User: The target is the serine/threonine-protein kinase ULK2.

Target sequence: MEVVGDFEYSKRDLVGHGAFAVVFRGRHRQKTDWEVAIKSINKKNLSKSQILLGKEIKILKELQHENIVALYDVQELPNSVFLVMEYCNGGDLADYLQAKGTLSEDTIRVFLHQIAAAMWILHSKGIIRRDLKPQNILLSYANHRKSTGSDIRIKIGVIYVKCE

Starting nanobody, numbered sequentially: QVQLVESGGGLVQAGGSLRLSCAASGSSISGLVVGWYRQAPGKQREVVATSYLSGETFYADSVKGRFTISRDNDKNTVDLQMNNLKPEDTADYYCRARKFSSASSVYSYWGQGTQVTVSS

In silico complex, binder last:
């Protein structure tokens, strides 16, 4: 187990990666049923991404919204910066759409309302999302019991804008 | 930088209540991970309660349901309401704050502590 402050993860629990970061599923070390996402950012890439990372952290550390992935903690280790974030247990919207095929009109309305709410609050905080797509939209089941799509909460992370 | 001053400690009968307060200066508490720790004589310092960014909280099992951590943004304080106190809650209580500046720098700050004694 790798230790990140009050949290821990296994390197085998990789749940995502990108150009600047890898994401692990982790947990609180003393409340082990509290799952988190731990985003690990390699410091040798920080100079290329430092402005965008700083903006992400600044916005997230004070923002509380049901459709935005929560930030719990930030930790610095010798080679990495870690963001400890809300774990979304439903995967991404792209996988959900592929698995379901056809969504009911009610489910579409609930999803679009939540996406719009998240986009509005991010925009009001000065965050511009150029690449919002189903692969970047996460899902969380707030209830352990299965139900309609209205039991699924949309979660949008603050994904920094790529310049290419 | 961030300076922390605890208050509210004292002597209380078992079953009683106390409210500890930690006044922060040098930074707003809304951007900090804040918490309360305690150390009984001859024991290691242990976490009591933590308030993470976005408002999520952790409580040690020994205090869960009896203690409540809260923030007061107007007073820039972090409080610990302690109810149904027990003799085993006797300890020095410390406030801790962690602040990150820029993208990668994280700093840790401790208060001087306040003593809580719970008599039977």
């Amino acid at each position: 187990m790798e230790v990140v402050g009050d949290f821990e993860y296994s390197k085998r629990d990789l749940v995502g990666h990108g150009a600047f970061a890898v994401v692990f599923r982790g947990r609180h070390r003393q409340k082990t049923d509290w799952e988190v996402a731990i985003k690990s950012i390699n410091k040798k890439n920080l100079s290329k991404s430092q402005i965008l990372l700083g903006k992400e952290i600044k916005i997230l550390k004070e923002l509380q919204h049901e459709n935005i992935v929560a930030l719990y903690d930030v930790q610095e280790l010798p080679n990495s910066v870690f963001l400890v974030m809300e774990y979304c247990n439903g995967g991404d919207l792209a996988d959900y759409l592929q698995a379901k095929g056809t969504l009911s009109e009610d489910t579409i309305r609930v999803f679009l309302h939540q996406i719009a709410a998240a986009m509005w609050i991010l925009h009001s905080k000065g965050i511009i999302r150029r690449d919002l797509k189903p692969q970047n939209i996460l899902l969380s089941y707030a209830n352990h019991r299965k139900s309609t799509g209205s039991d699924i909460r949309i979660k949008i992370g603050v994904i920094y804008v790529k310049c290419e | 930088q961030v300076q922390l001053v605890e208050s509210g400690g004292g002597l209380v009968q078992a079953g009683g209540s106390l409210r500890l307060s930690c006044a922060a200066s040098g930074s707003s508490i809304s951007g900090l991970v804040v918490g309360w720790y305690r150390q009984a004589p001859g024991k290691q310092r242990e976490v009591v309660a933590t308030s993470y960014l976005s408002g999520e909280t952790f409580y040690a099992d020994s205090v869960k349901g009896r203690f409540t951590i809260s923030r007061d943004n107007d007073k820039n304080t972090v409080d610990l309401q302690m109810n149904n106190l027990k003799p085993e809650d006797t300890a020095d209580y410390y406030c801790r704050a962690r602040k990150f500046s820029s993208a990668s720098s994280v700093y840790s700050y401790w208060g001087q502590g306040t003593q809580v004694t719970v008599s039977s």

Expert: Every structure and binding outcome here is computed rather than measured.

User: What do L53->R and E56->G do in the nanobody's CDR2?

Expert: Predicted affinity falls sharply. In the parent sequence, L53 rests against ULK2's K61, L71 and Y72, and E56 against its W34 and Y72. Arginine beside a lysine may be repelled, and glycine removes side-chain packing, but no reliable pose emerges to check either idea.

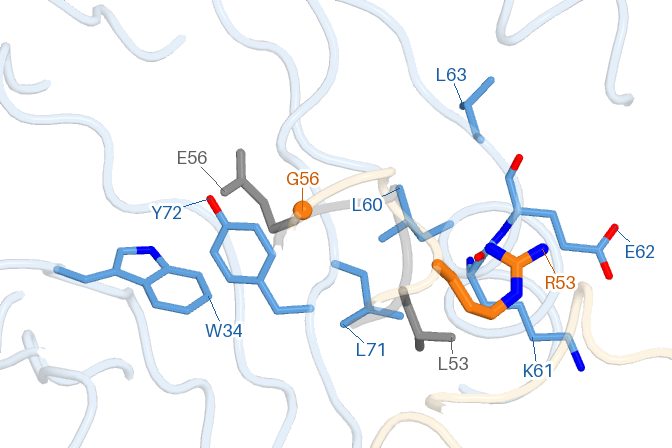
L53->R and E56->G on the parent's pose near ULK2's W34, K61 and Y72, with old side chains gray, new ones orange and target residues blue. Only one of the repeated predictions is pictured each time, with dashes for its possible hydrogen bonds; the description keeps to bonds found in a majority of the models.

User: What about S54->H and F58->S in CDR2, with S105->R in CDR3?

Expert: A large predicted loss, with no dependable pose. The parent's S54 hydrogen-bonds to ULK2's Q64 and L71, F58 covers its H28, Q30 and K31, and S105 only grazes its E76. Crowding at 54 or losing the ring at 58 could be responsible.

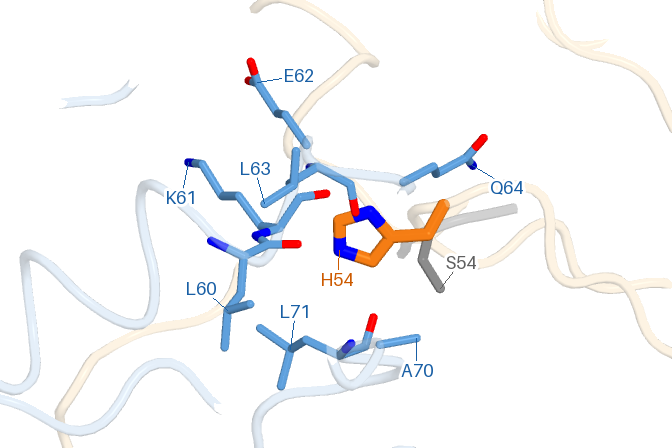
S54->H on the parent's pose, near ULK2's K61, Q64 and L71.

User: And E56->I, F58->Y and S104->G?

Expert: Predicted binding is much weaker, and the model cannot place the nanobody with confidence. S104 only skims ULK2's L46, E76 and V81, so I suspect the better-packed CDR2 positions, although tyrosine adds just a hydroxyl.

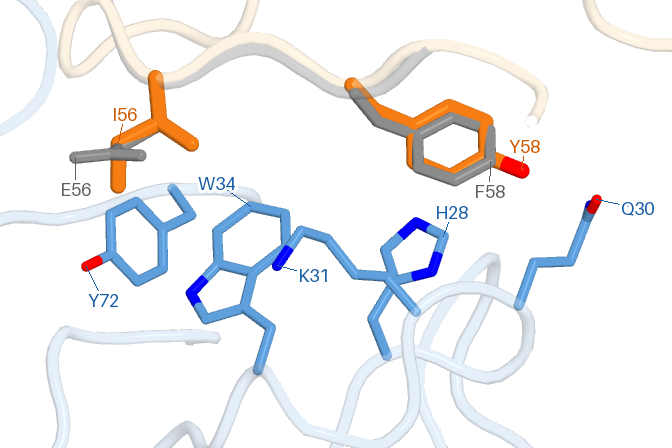
F58->Y and E56->I on the parent's pose, near ULK2's H28, K31 and W34.

User: How do S104->L and V106->T fare in CDR3?

Expert: Predicted affinity rises, and this becomes the parent sequence. L104 lies against ULK2's Q50 and V81, where serine made little contact. T106 trades valine's packing on the target's V74 for a hydrogen bond to its E76 backbone. Added nonpolar surface and a partnered hydroxyl could both help.

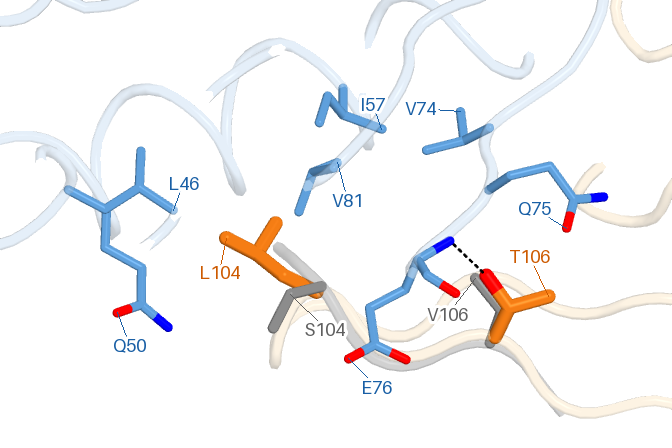
S104->L and V106->T, near ULK2's Q50, E76 and V81.

User: What happens with F58->Y and L104->G?

Expert: The predicted loss is large, and the pose becomes uncertain. Glycine gives up leucine's contact with ULK2's Q50 and V81, while tyrosine may fit poorly against its H28, Q30 and K31. These substitutions have only appeared together, so neither can be singled out.

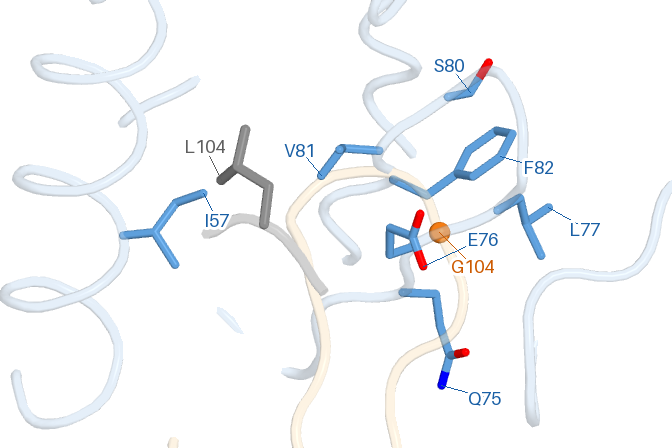
L104->G on the parent's pose, near ULK2's I57, E76 and V81.

User: Suppose the design has Y52->F in CDR2, plus L104->N?

Expert: Predicted affinity drops steeply, leaving no trustworthy pose. Y52 hydrogen-bonds to ULK2's D6 and H28 and nestles against its F7, W34 and Y72. Phenylalanine keeps the ring but lacks the bonding hydroxyl, and polar asparagine probably suits the target's V81 less than leucine does.

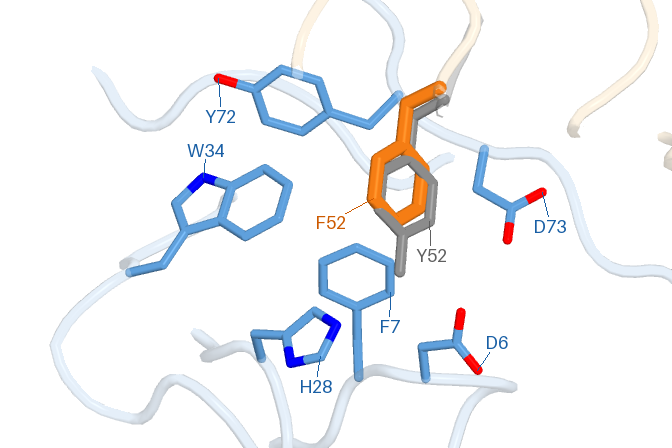
Y52->F on the parent's pose, near ULK2's D6, H28 and W34.

User: And Y52->A with S105->L?

Expert: This is a large predicted loss, again without a settled pose. Alanine removes both ring and hydroxyl from ULK2's aromatic patch. Since S105 is peripheral, position 52 is the likelier cause.

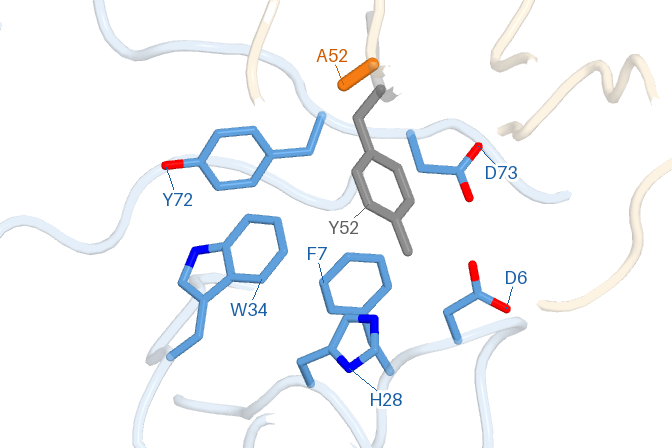
Y52->A on the parent's pose, near ULK2's F7, W34 and Y72.

User: What about Y52->S, S54->Y and L104->A?

Expert: Predicted binding is far weaker, and no convincing pose appears. Serine is probably too short to replace Y52, tyrosine adds bulk where S54 meets ULK2's Q64, L71 and Y72, and alanine offers its V81 less surface.

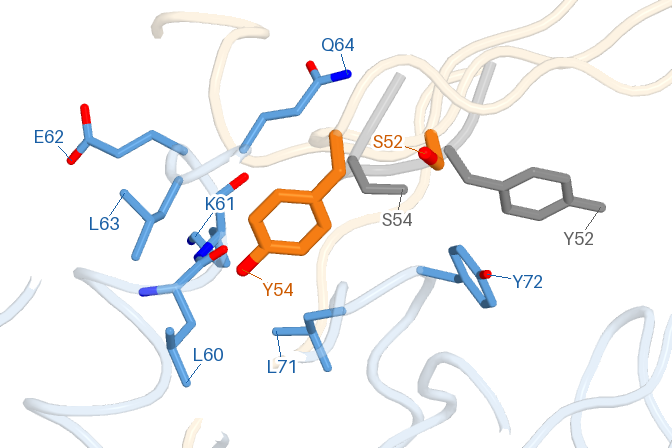
S54->Y and Y52->S on the parent's pose, near ULK2's Q64, L71 and Y72.

User: What do G31->S in CDR1 and A103->S in CDR3 do?

Expert: They bring a predicted gain, and both carry forward. The contacts do not explain it: before and after, position 31 just brushes ULK2's K61 and position 103 its Q50. L104 even loses contact with the target's V81.

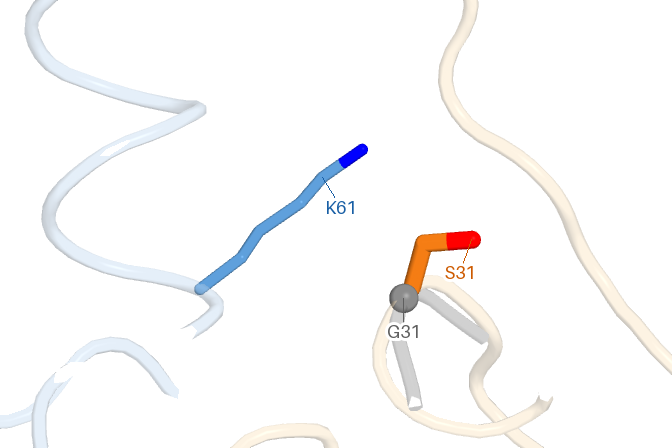
G31->S beside ULK2's K61.

User: Next, S54->H, E56->L and S105->R?

Expert: Predicted affinity falls a long way. H54 replaces serine's bond to ULK2's Q64 with bonds to the backbone of its L60, K61 and L63. L56 still meets the target's W34 and Y72, and R105 stays marginal. However, F58 loses the target's K31, and the nanobody's R98 loses a salt bridge to D6, so histidine may be displacing the binder.

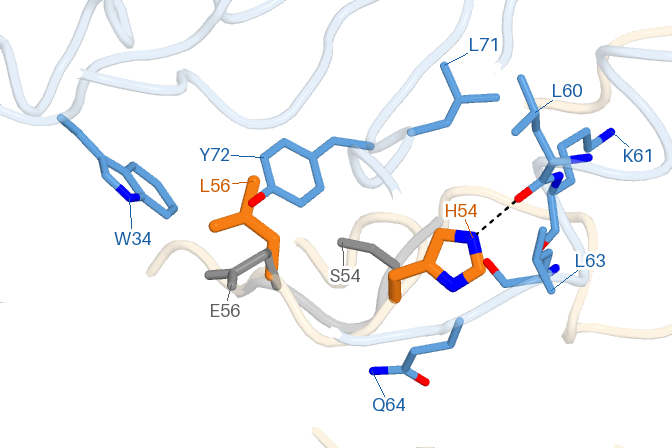
S54->H and E56->L, near ULK2's W34, K61 and Q64.

User: And I29->V in CDR1, with S54->G and E56->K?

Expert: Predicted binding is stronger, making this the parent sequence. G54 keeps the backbone bond to ULK2's Q64, which needs no side chain. K56 lies against its W34 and Y72 as glutamate did, and a positive charge may suit those rings better. Position 29 still makes no lasting contact. Y52 picks up the target's D73 as V33 lets it go, and L104 regains V81.

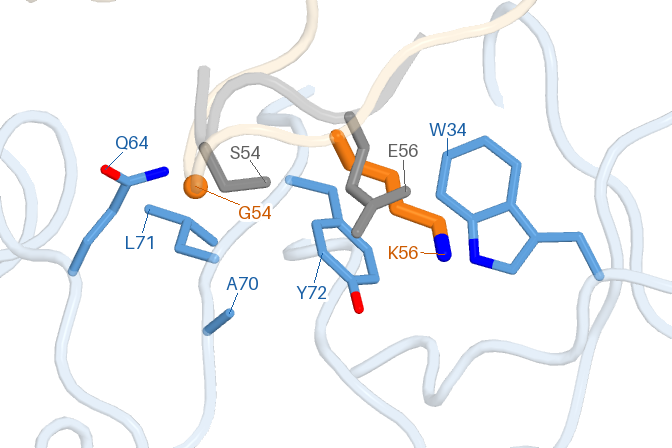
S54->G and E56->K, near ULK2's W34, Q64 and Y72.

User: What about K56->S, with R98->E and S102->W in CDR3?

Expert: A large predicted loss. R98 forms salt bridges with ULK2's D6 and D73; glutamate hydrogen-bonds to its Q75 but puts a negative charge beside D73. S56 still touches the target's W34 and Y72. W102 spreads across its L46, Q50, L53 and I57, far beyond serine's reach, while L104 loses Q50. Repulsion may outweigh the new packing, or tryptophan may itself intrude.

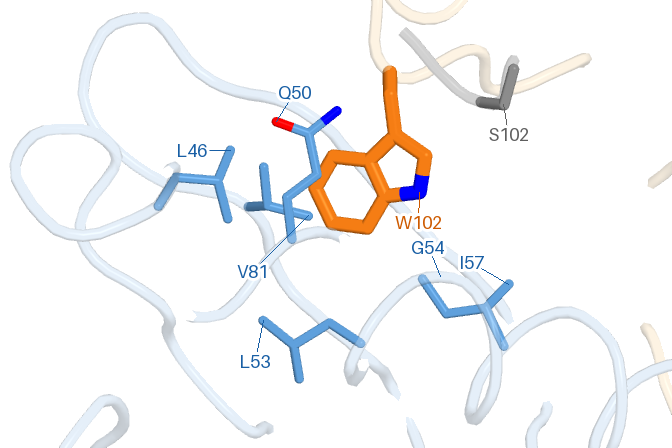
S102->W with the old binder laid onto the new pose, near ULK2's L46, L53 and I57.

User: How do S28->T in CDR1, R98->S and S102->P fare?

Expert: Predicted affinity is essentially unchanged, so the parent stays. S98 gives up the salt bridges and only grazes ULK2's Q75. Position 28 has no stable contact, and position 102 remains at the fringe. The salt bridges seem dispensable, unless the other substitutions compensate.

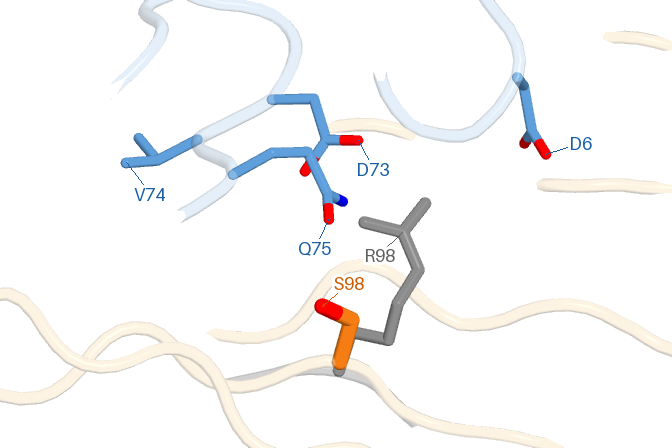
R98->S, near ULK2's D6, D73 and Q75.

User: And S30->H in CDR1, with G55->T and K56->I in CDR2?

Expert: Predicted binding is much weaker, with no credible pose. S30 lightly touches ULK2's K61 and E62, and G55 its Q64. Threonine might strain the loop where glycine bends easily, and branched isoleucine may fit the target's W34 and Y72 less well than lysine.

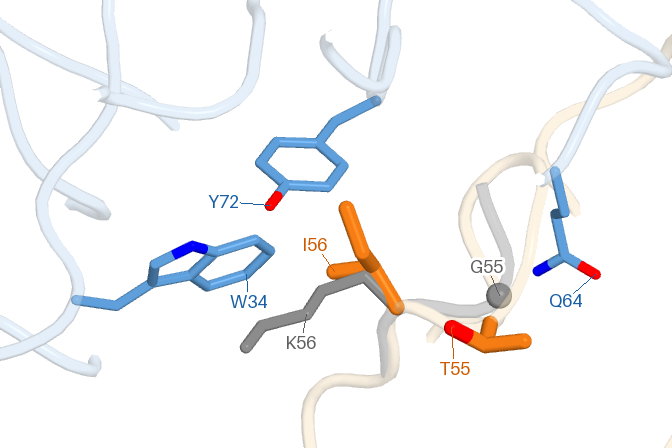
K56->I and G55->T on the parent's pose, near ULK2's W34, Q64 and Y72.

User: What do F58->L and R98->K do?

Expert: Predicted affinity falls. L58 keeps ULK2's H28 and K31 but exchanges Q30 for W34. K98 keeps the salt bridge to the target's D73, loses D6 and hydrogen-bonds to Q75. Since even serine is tolerated at 98, the missing ring at 58 is the likelier cause.

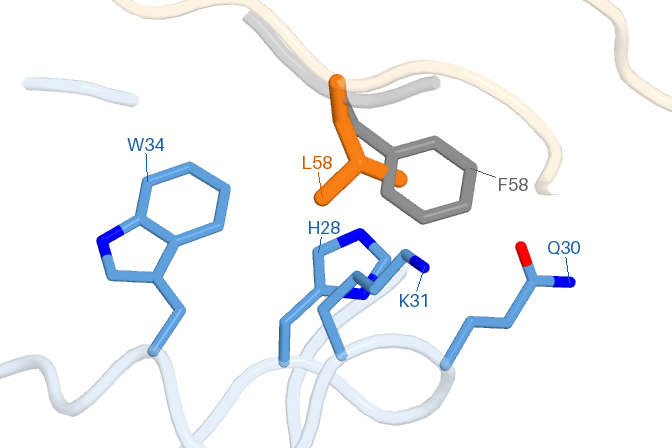
F58->L, near ULK2's H28, Q30, K31 and W34.

User: What about K99->E and S108->T in CDR3?

Expert: Predicted binding holds about level, and the parent is kept. Neither position touches ULK2 consistently, before or after, which probably explains why a charge reversal passes unnoticed.

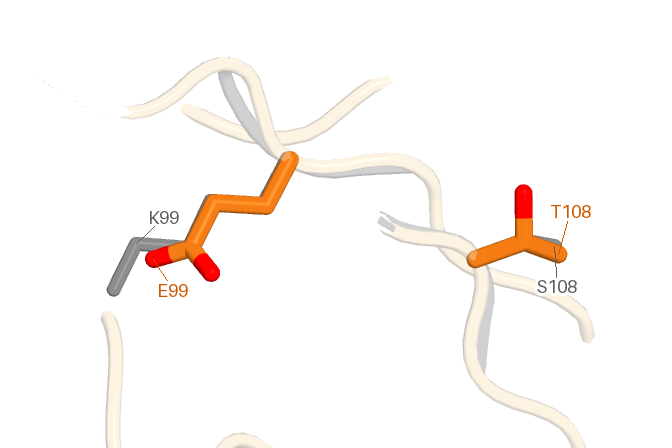
K99->E and S108->T, with no target residue close enough to draw.

User: And S31->D, L53->Q and G54->H?

Expert: The predicted loss is large. D31 gains a backbone bond to ULK2's K61 but brings negative charge near its E62. Q53 keeps the backbone pairing with the target's Y72 yet loses L71. H54 again bonds to the backbone of its L60, K61 and L63, replacing the Q64 bond. Repulsion, lost packing and crowding could all contribute.

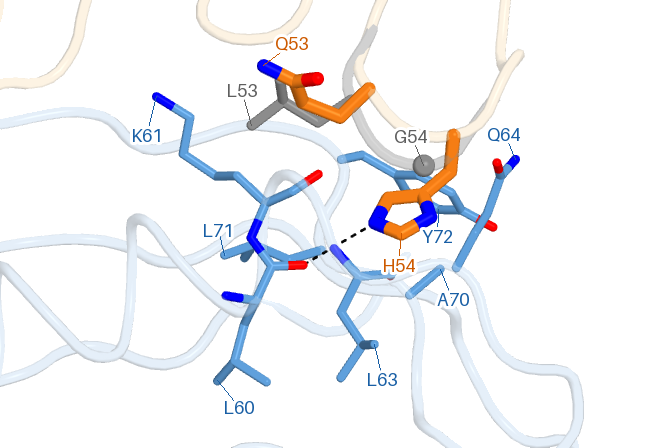
G54->H and L53->Q, near ULK2's K61, Q64, L71 and Y72.

User: What do S28->T and S102->P do by themselves?

Expert: Predicted affinity hardly moves, and neither is kept. T28 just reaches ULK2's E62, and P102 skims its Q50 as well as the G54 that serine grazes. The pair gives the same outcome with R98->S, suggesting that substitution is itself about neutral.

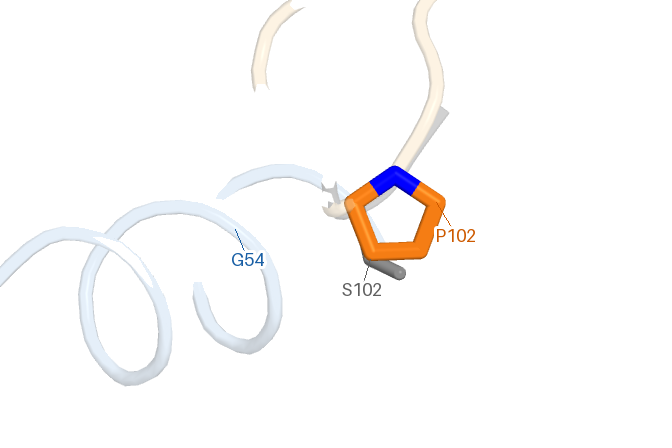
S102->P beside ULK2's G54.

User: Which design is best overall, and what does ULK2 want from a binder?

Expert: The best carries I29->V, G31->S, S54->G, E56->K, A103->S, S104->L and V106->T, with a confidently modelled interface and much stronger predicted binding than the start.

Final sequence: QVQLVESGGGLVQAGGSLRLSCAASGSSVSSLVVGWYRQAPGKQREVVATSYLGGKTFYADSVKGRFTISRDNDKNTVDLQMNNLKPEDTADYYCRARKFSSSLSTYSYWGQGTQVTVSS

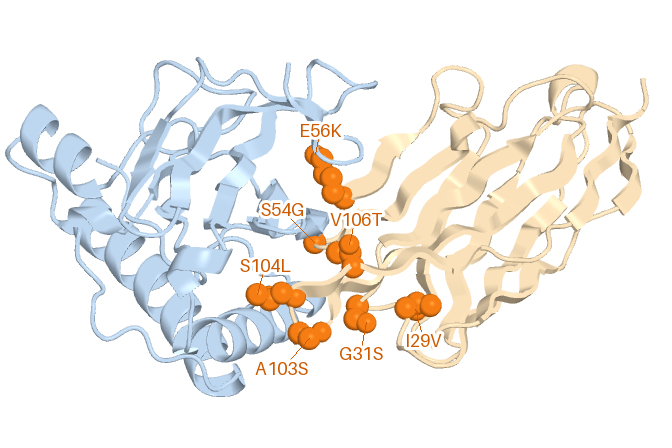
The final complex, with ULK2 pale blue, the nanobody pale orange and side chains that differ from the start as orange spheres.

Substitutions come in groups, so individual preferences are inferences. In CDR2, the predictions favor tyrosine at 52, bonding to ULK2's D6 and H28 amid its aromatic residues; leucine at 53 against its L71 and Y72; glycine or serine at 54 beside its Q64; a long side chain such as lysine at 56 over its W34 and Y72; and phenylalanine at 58 against its H28, Q30 and K31.

In CDR3, they favor leucine at 104 against the target's Q50, L53 and V81, together with threonine at 106 by its Q75 and E76. F100, never varied, covers the target's I57, V74 and V81. Position 98 accepts arginine or serine.

The predictions argue against replacing Y52 or F58, adding bulk at 54, and placing acidic side chains beside ULK2's D73 or E62, even in designs that gain contacts.